Q: What is the target, and where does the binder sit?

A: It is a bacterial PTS EIIB type-2 domain-containing protein, possibly just one domain of it. The site is mostly helical, with a few adjoining loop residues.

Q: The target sequence is: MKKLMIMCGSGVATSTVVMGKVKQWLADEGLESQVKLYQSKVAEEVNHIDDYDIVVSTTLVPDNIKDKVINGVPLLTGMGSDQVFEEIKKEIEA

The starting design, an 85-residue minibinder, is: SAAREMALLGVSTKDEARELKREAMQEIFNDVLALLGLPPEPASEEEMVRFMERLAKRTRSPEIQQKILEFFAIRRLFERILNSQ

Computed backbone of the complex, before any changes:
């Protein structure tokens, strides 16, 4: 069971949209049972990034965690989402 | 379908979907204001759209350009949901 965190800026509305798209993708791929989803704010999680197996952000993150975070903005815009999902899938299967 | 998309977003009614839309657009709008060095500002959808359209024509900032894409992507998603019958 992998822990997948979806982070947003100051509110949770955009991460809610991305969460819905990720839930659908997990269902379509048959991966729901392998992942537990979490939703939070970047500010709350910046010191807790290592508590999760996979971290996706819909907004800017501090440079010190940038290498640990998948850029989830393509999931919101719909442009380049396949590559983001591919990256998430690799981390689920790792 | 609109019903499936609403369920994925965790909303049960079009009024809840309208509120989530407003919150998401306002969230992104305030993110853009922060990137411009401005305090958060409540605004109507029409005010936010005009501002973002004008900014899109002038900005060369990749960060701001990305936020504008998010803003209009959110608006398009909810317009699909709210206008389907």
């Amino acid at each position: 069971m992998k822990k997948l965190m979806i982070m947003c800026g100051s509110g949770v509305a955009t991460s809610t949209v991305v969460m819905g798209k990720v839930k659908q993708w997990l269902a379509d791929e048959g991966l729901e049972s392998q992942v537990k989803l979490y939703q939070s704010k970047v500010a709350e999680e910046v010191n807790h990034i290592d508590d999760y197996d996979i971290v996706v952000s819909t907004t800017l993150v501090p440079d010190n965690i940038k290498d640990k975070v998948i850029n989830g903005v393509p999931l919101l815009t719909g442009m380049g989402s396949d590559q983001v999902f591919e990256e998430i899938k690799k981390e689920i299967e790792a | 379908s609109a019903a499936r998309e609403m369920a994925l977003l965790g909303v049960s009614t079009k009024d809840e979907a309208r509120e989530l839309k407003r919150e998401a657009m306002q969230e992104i709008f305030n993110d853009v204001l922060a990137l411009l060095g401005l305090p958060p500002e409540p605004a109507s959808e029409e005010e936010m759209v005009r501002f973002m359209e004008r900014l899109a024509k002038r900005t060369r900032s990749p960060e701001i350009q990305q936020k504008i894409l998010e803003f209009f992507a959110i608006r398009r998603l909810f317009e699909r949901i709210l206008n389907s019958q």

What kind of evidence do we have?

A: Every structure and binding outcome here is computed from a modeled interface, not measured.

Q: What does the first trial, binder Ile74→Val, do?

A: Ile74, in helix 4, rests against target Val17 and Leu76. Predicted binding is about the same. The shorter valine keeps only Leu76, so the Val17 contact seems dispensable here. The starting design remains the template, meaning the best design so far.

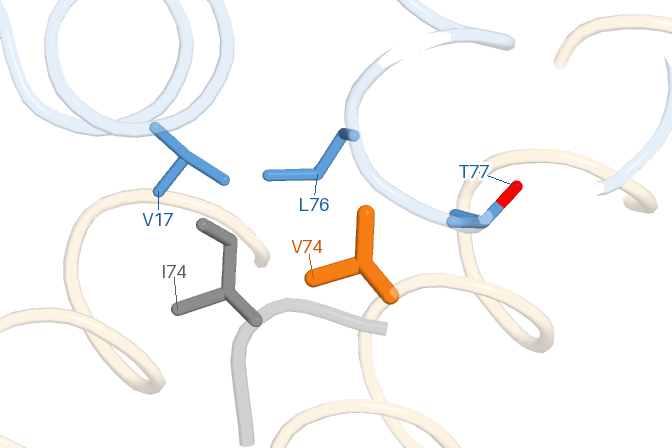
Ile74→Val, with the old side chain gray, the new one orange, and target Val17, Leu76 and Thr77 blue. Each close-up shows one of several predicted models, with close polar atoms joined by dashes; the discussion ignores those that don't recur across predictions.

Q: And Ser61→Asp?

A: Ser61 lies in a binder loop, with no lasting target contact. No change in binding is expected, and the template stays. Aspartate makes no lasting contact either, which probably explains why its charge matters little.

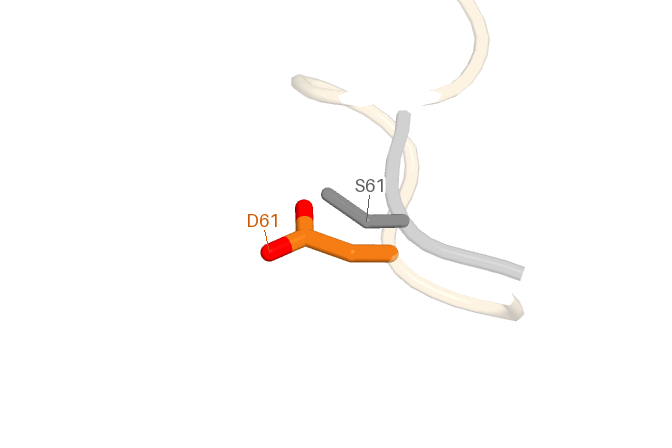
Ser61→Asp, with no target residue near enough to draw.

Q: What about Glu27→Tyr?

A: Glu27, in helix 2, touches target Gly11 and hydrogen-bonds to the backbone of Val12, Ala13 and Thr14, as well as the Thr14 side chain. The predicted loss is large, so glutamate stays. The variant cannot be placed reliably on the target. A bulky, neutral ring probably cannot replace a carboxylate that accepts hydrogen bonds from several directions.

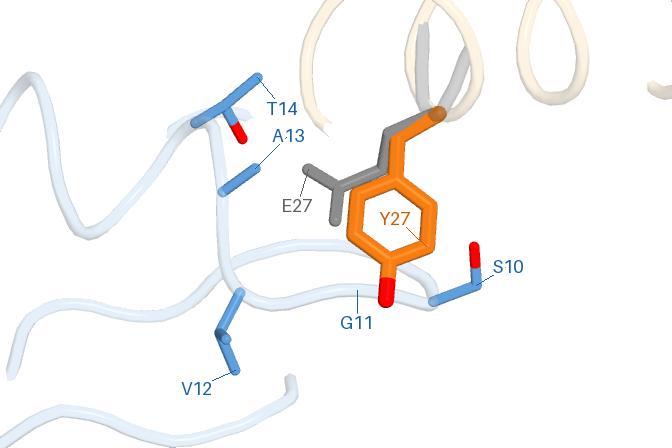
Glu27→Tyr overlaid on the template's pose, with target Ser10 through Thr14.

Q: How does Leu35→Glu fare?

A: Leu35, in helix 2, only grazes target Leu60. The substitution is predicted to be neutral and is not kept. Glutamate has no persistent contact, suggesting that the original touch contributes little.

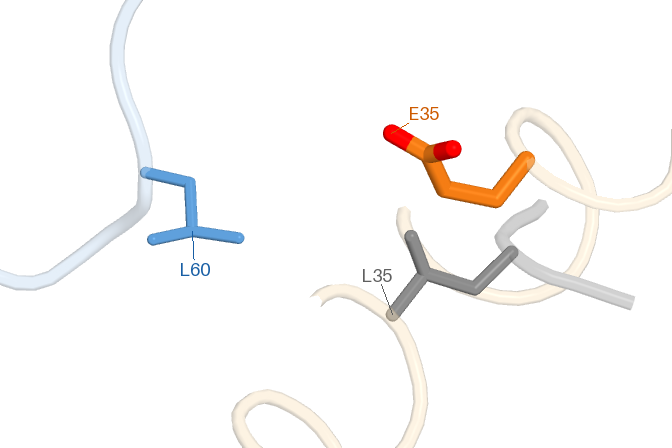
Leu35→Glu beside target Leu60.

Q: What happens with Leu77→Met?

A: Leu77, in helix 4, just brushes target Val17. The substitution is predicted to improve binding and enters the template. Methionine packs against Val17, probably because its longer, flexible chain reaches a hydrophobic surface that branched leucine hardly can.

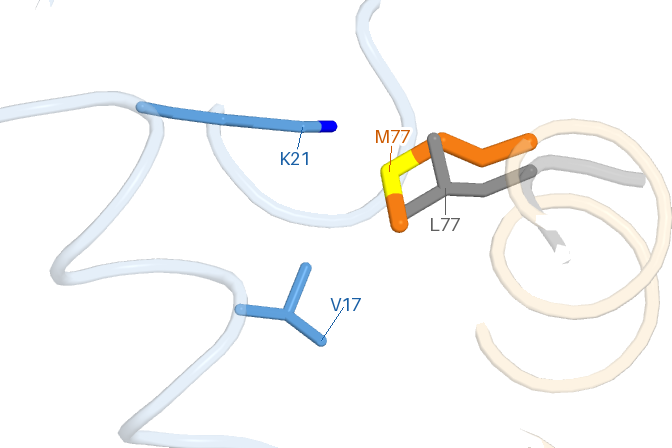
Leu77→Met with target Val17 and Lys21.

Q: And Glu70→Gln?

A: Glu70, in helix 4, lies against target Val73 and Leu76. Predicted binding holds level, leaving the template as it is. Glutamine retains just Leu76, so neither the charge nor the Val73 contact appears essential.

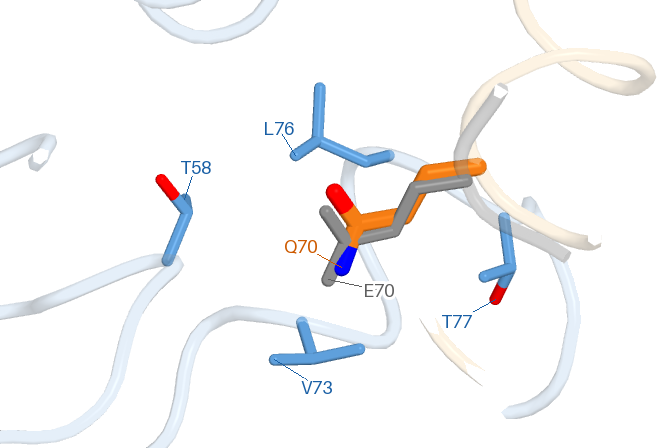
Glu70→Gln with target Thr58, Val73, Leu76 and Thr77.

Q: What does Ser61→Asp do with Met77 in place?

A: The loop serine still has no steady partner on the target. Again binding is predicted to be unchanged, and serine stays. Aspartate gains no contact, while binder Glu70 loses its touch on target Leu76 at no apparent cost.

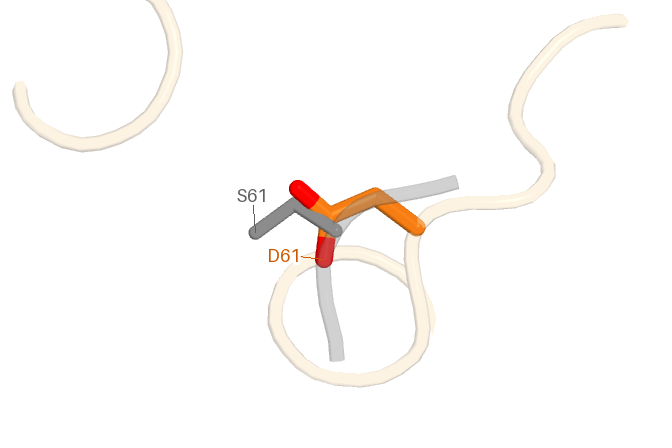
Ser61→Asp, with no target residue within drawing range.

Q: What about Phe78→Glu?

A: Phe78, in helix 4, leans on target Val17. This variant is expected to be a weaker binder and is set aside. Its placement is uncertain, but a charged carboxylate is plausibly a poor partner for valine's nonpolar side chain.

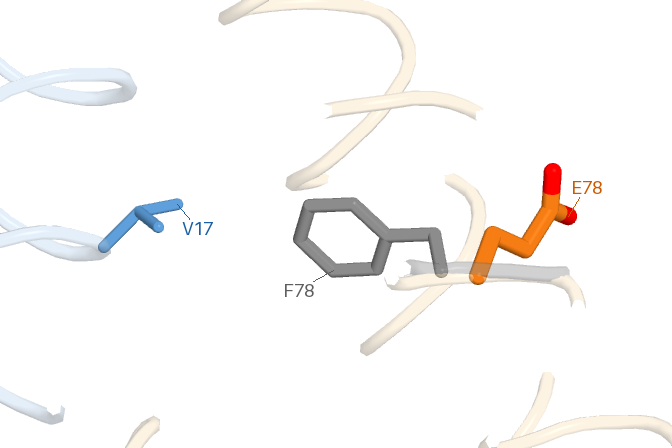
Phe78→Glu overlaid on the template's pose, with target Val17.

Q: How does Ala73→His turn out?

A: Ala73, in helix 4, touches target Thr77. There is a large predicted gain, and His73 joins the template. Histidine hydrogen-bonds to target Lys21 and packs against Lys21, Thr77 and Gly78, suggesting that it fills room alanine leaves empty while supplying a polar partner.

Other shifts may contribute. Binder Arg4 gains a salt bridge to target Asp28, and binder Leu69 meets target Thr77. Binder Glu70 and Ile74 lose contact with target Val73 and Leu76, respectively.

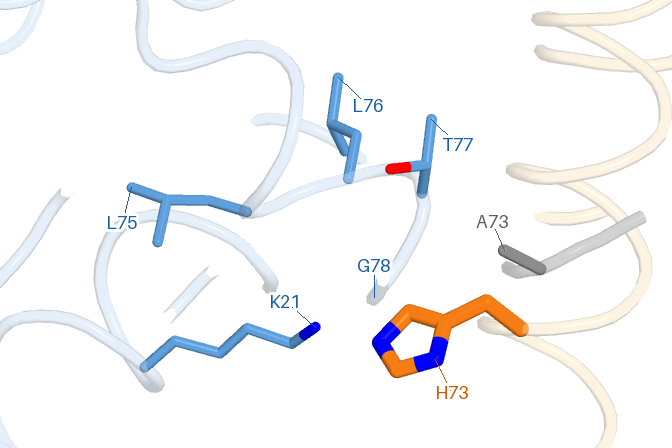
Ala73→His with target Lys21 and Leu75 through Gly78.

Q: And Phe78→Val?

A: The Phe78 ring still sits on target Val17. Valine is predicted to impair binding severely, so the template is unchanged. It makes no stable target contact, probably being too short. Binder Arg4 also loses its salt bridge to target Asp28, and binder His73 its packing against target Lys21.

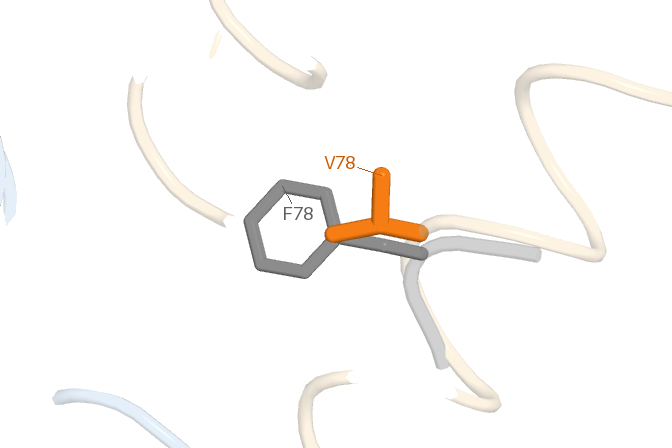
Phe78→Val, with the template overlaid on the variant's pose and no target residue close enough to draw.

Q: What does Phe78→Leu do?

A: It replaces the same ring on target Val17. The result is a predicted loss, and phenylalanine stays. Leucine only skims Val17, and binder Leu9 loses that residue. New contacts from binder Leu20, Glu27 and Met77 to target Val17, Thr14 and Lys21, respectively, apparently do not compensate. Taken with glutamate and valine, this suggests that the position needs both nonpolar character and the ring's reach.

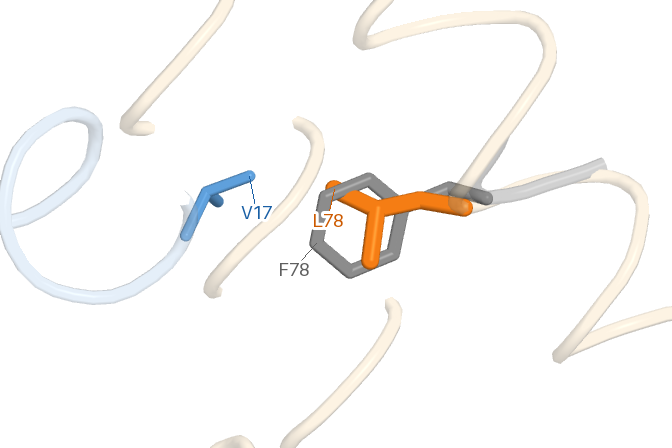
Phe78→Leu beside target Val17.

Q: What about His73→Asn?

A: His73 hydrogen-bonds to target Lys21 and contacts Lys21, Thr77 and Gly78. The variant is expected to bind about equally well, and the template keeps histidine. Asparagine touches target Thr77 and hydrogen-bonds to the Leu76 backbone instead. One polar attachment seemingly can stand in for another.

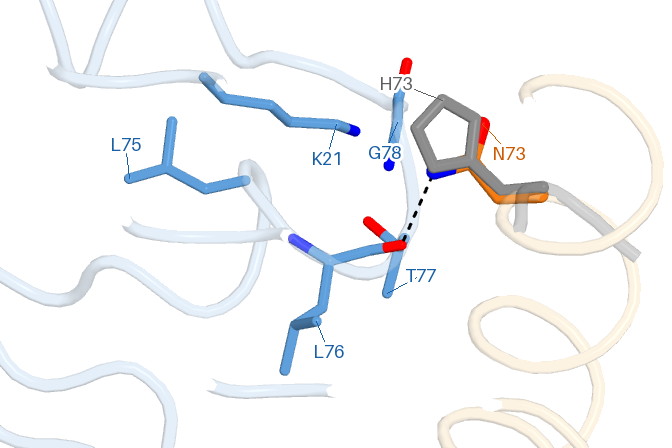
His73→Asn with target Lys21 and Leu75 through Gly78.

Q: How does Glu70→Leu fare?

A: In this template, Glu70 contacts target Leu76 and Thr77. Leucine is predicted to weaken binding greatly and is not adopted. It keeps only Leu76. Binder Glu27 gains packing on target Thr14 but loses its Val12 backbone hydrogen bond and Ala13 packing, while binder Leu8 loses target Lys23. Since glutamine is tolerated in an earlier template, a branched, nonpolar side chain here may disturb how the binder seats.

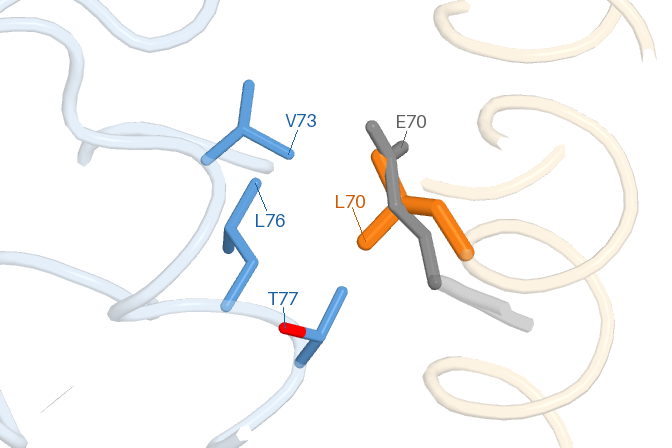
Glu70→Leu with target Val73, Leu76 and Thr77.

Q: And Leu9→Pro?

A: Leu9, in helix 1, presses on target Val17. A much weaker binder is expected, so leucine remains. Proline touches target Gly20 instead, and binder Leu8 loses target Lys23 and Gln24. Proline lacks the backbone amide hydrogen that helices use, so local distortion probably adds to the lost packing.

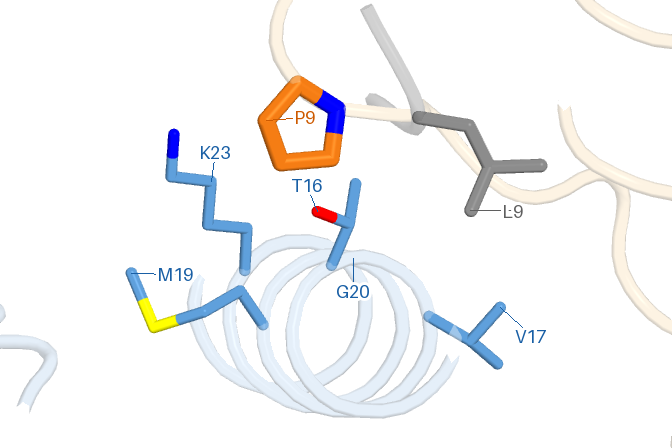
Leu9→Pro with target Thr16, Val17, Met19, Gly20 and Lys23.

Q: What happens with Leu20→His?

A: Leu20, in helix 2, covers target Ala13 and Thr16. This trial gives a large predicted loss and is not carried forward. No dependable bound arrangement emerges, so new contacts are unknown. A rigid, polar ring may fit these small side chains less well than leucine does.

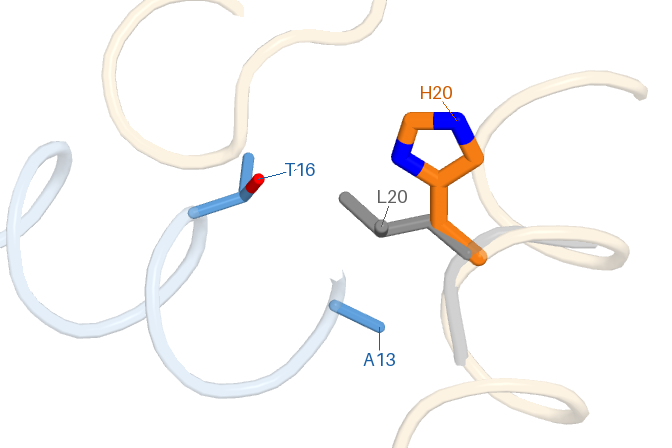
Leu20→His overlaid on the template's pose, with target Ala13 and Thr16.

Q: What about Val49→Thr?

A: Val49, in helix 3, has no sustained contact with the target. The substitution is predicted to strengthen binding and becomes part of the template. Threonine has no such contact either, so the contacts do not explain this result.

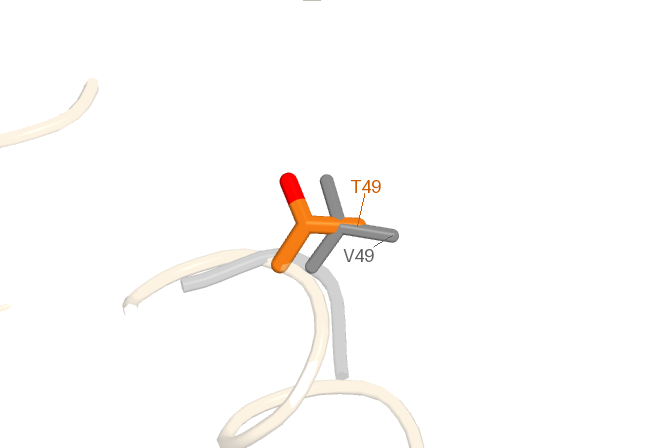
Val49→Thr, with no target residue near enough to show.

Q: Which design is best overall?

A: The one combining Leu77→Met, Ala73→His and Val49→Thr. It is expected to be a much stronger binder than the starting design, and its interface is modeled with confidence.

Its sequence is: SAAREMALLGVSTKDEARELKREAMQEIFNDVLALLGLPPEPASEEEMTRFMERLAKRTRSPEIQQKILEFFHIRRMFERILNSQ

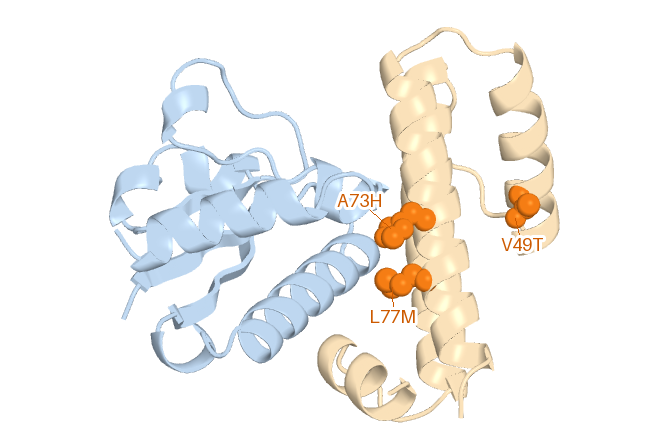
The whole final complex, with the target pale blue, the binder pale orange, and the side chains that differ from the start as orange spheres.

Q: What does this target want from a binder?

A: The predictions favor a polar anchor beside hydrophobic packing. Binder Glu27 supplies a carboxylate for the backbone of target Val12 through Thr14, with binder Leu20 covering target Ala13 and Thr16. Around target Val17, they favor nonpolar binder side chains with enough reach: Leu9, Met77 and aromatic Phe78, while position 74 tolerates the smaller valine.

Near target Leu76 and Thr77, they favor histidine or asparagine for hydrogen bonding at binder position 73, and a long polar residue, glutamate or glutamine, at 70. Threonine at binder position 49 is preferred for unclear reasons.

The binder substitutions they advise against are tyrosine at 27, histidine at 20, proline at 9, leucine at 70, and smaller or acidic replacements for Phe78.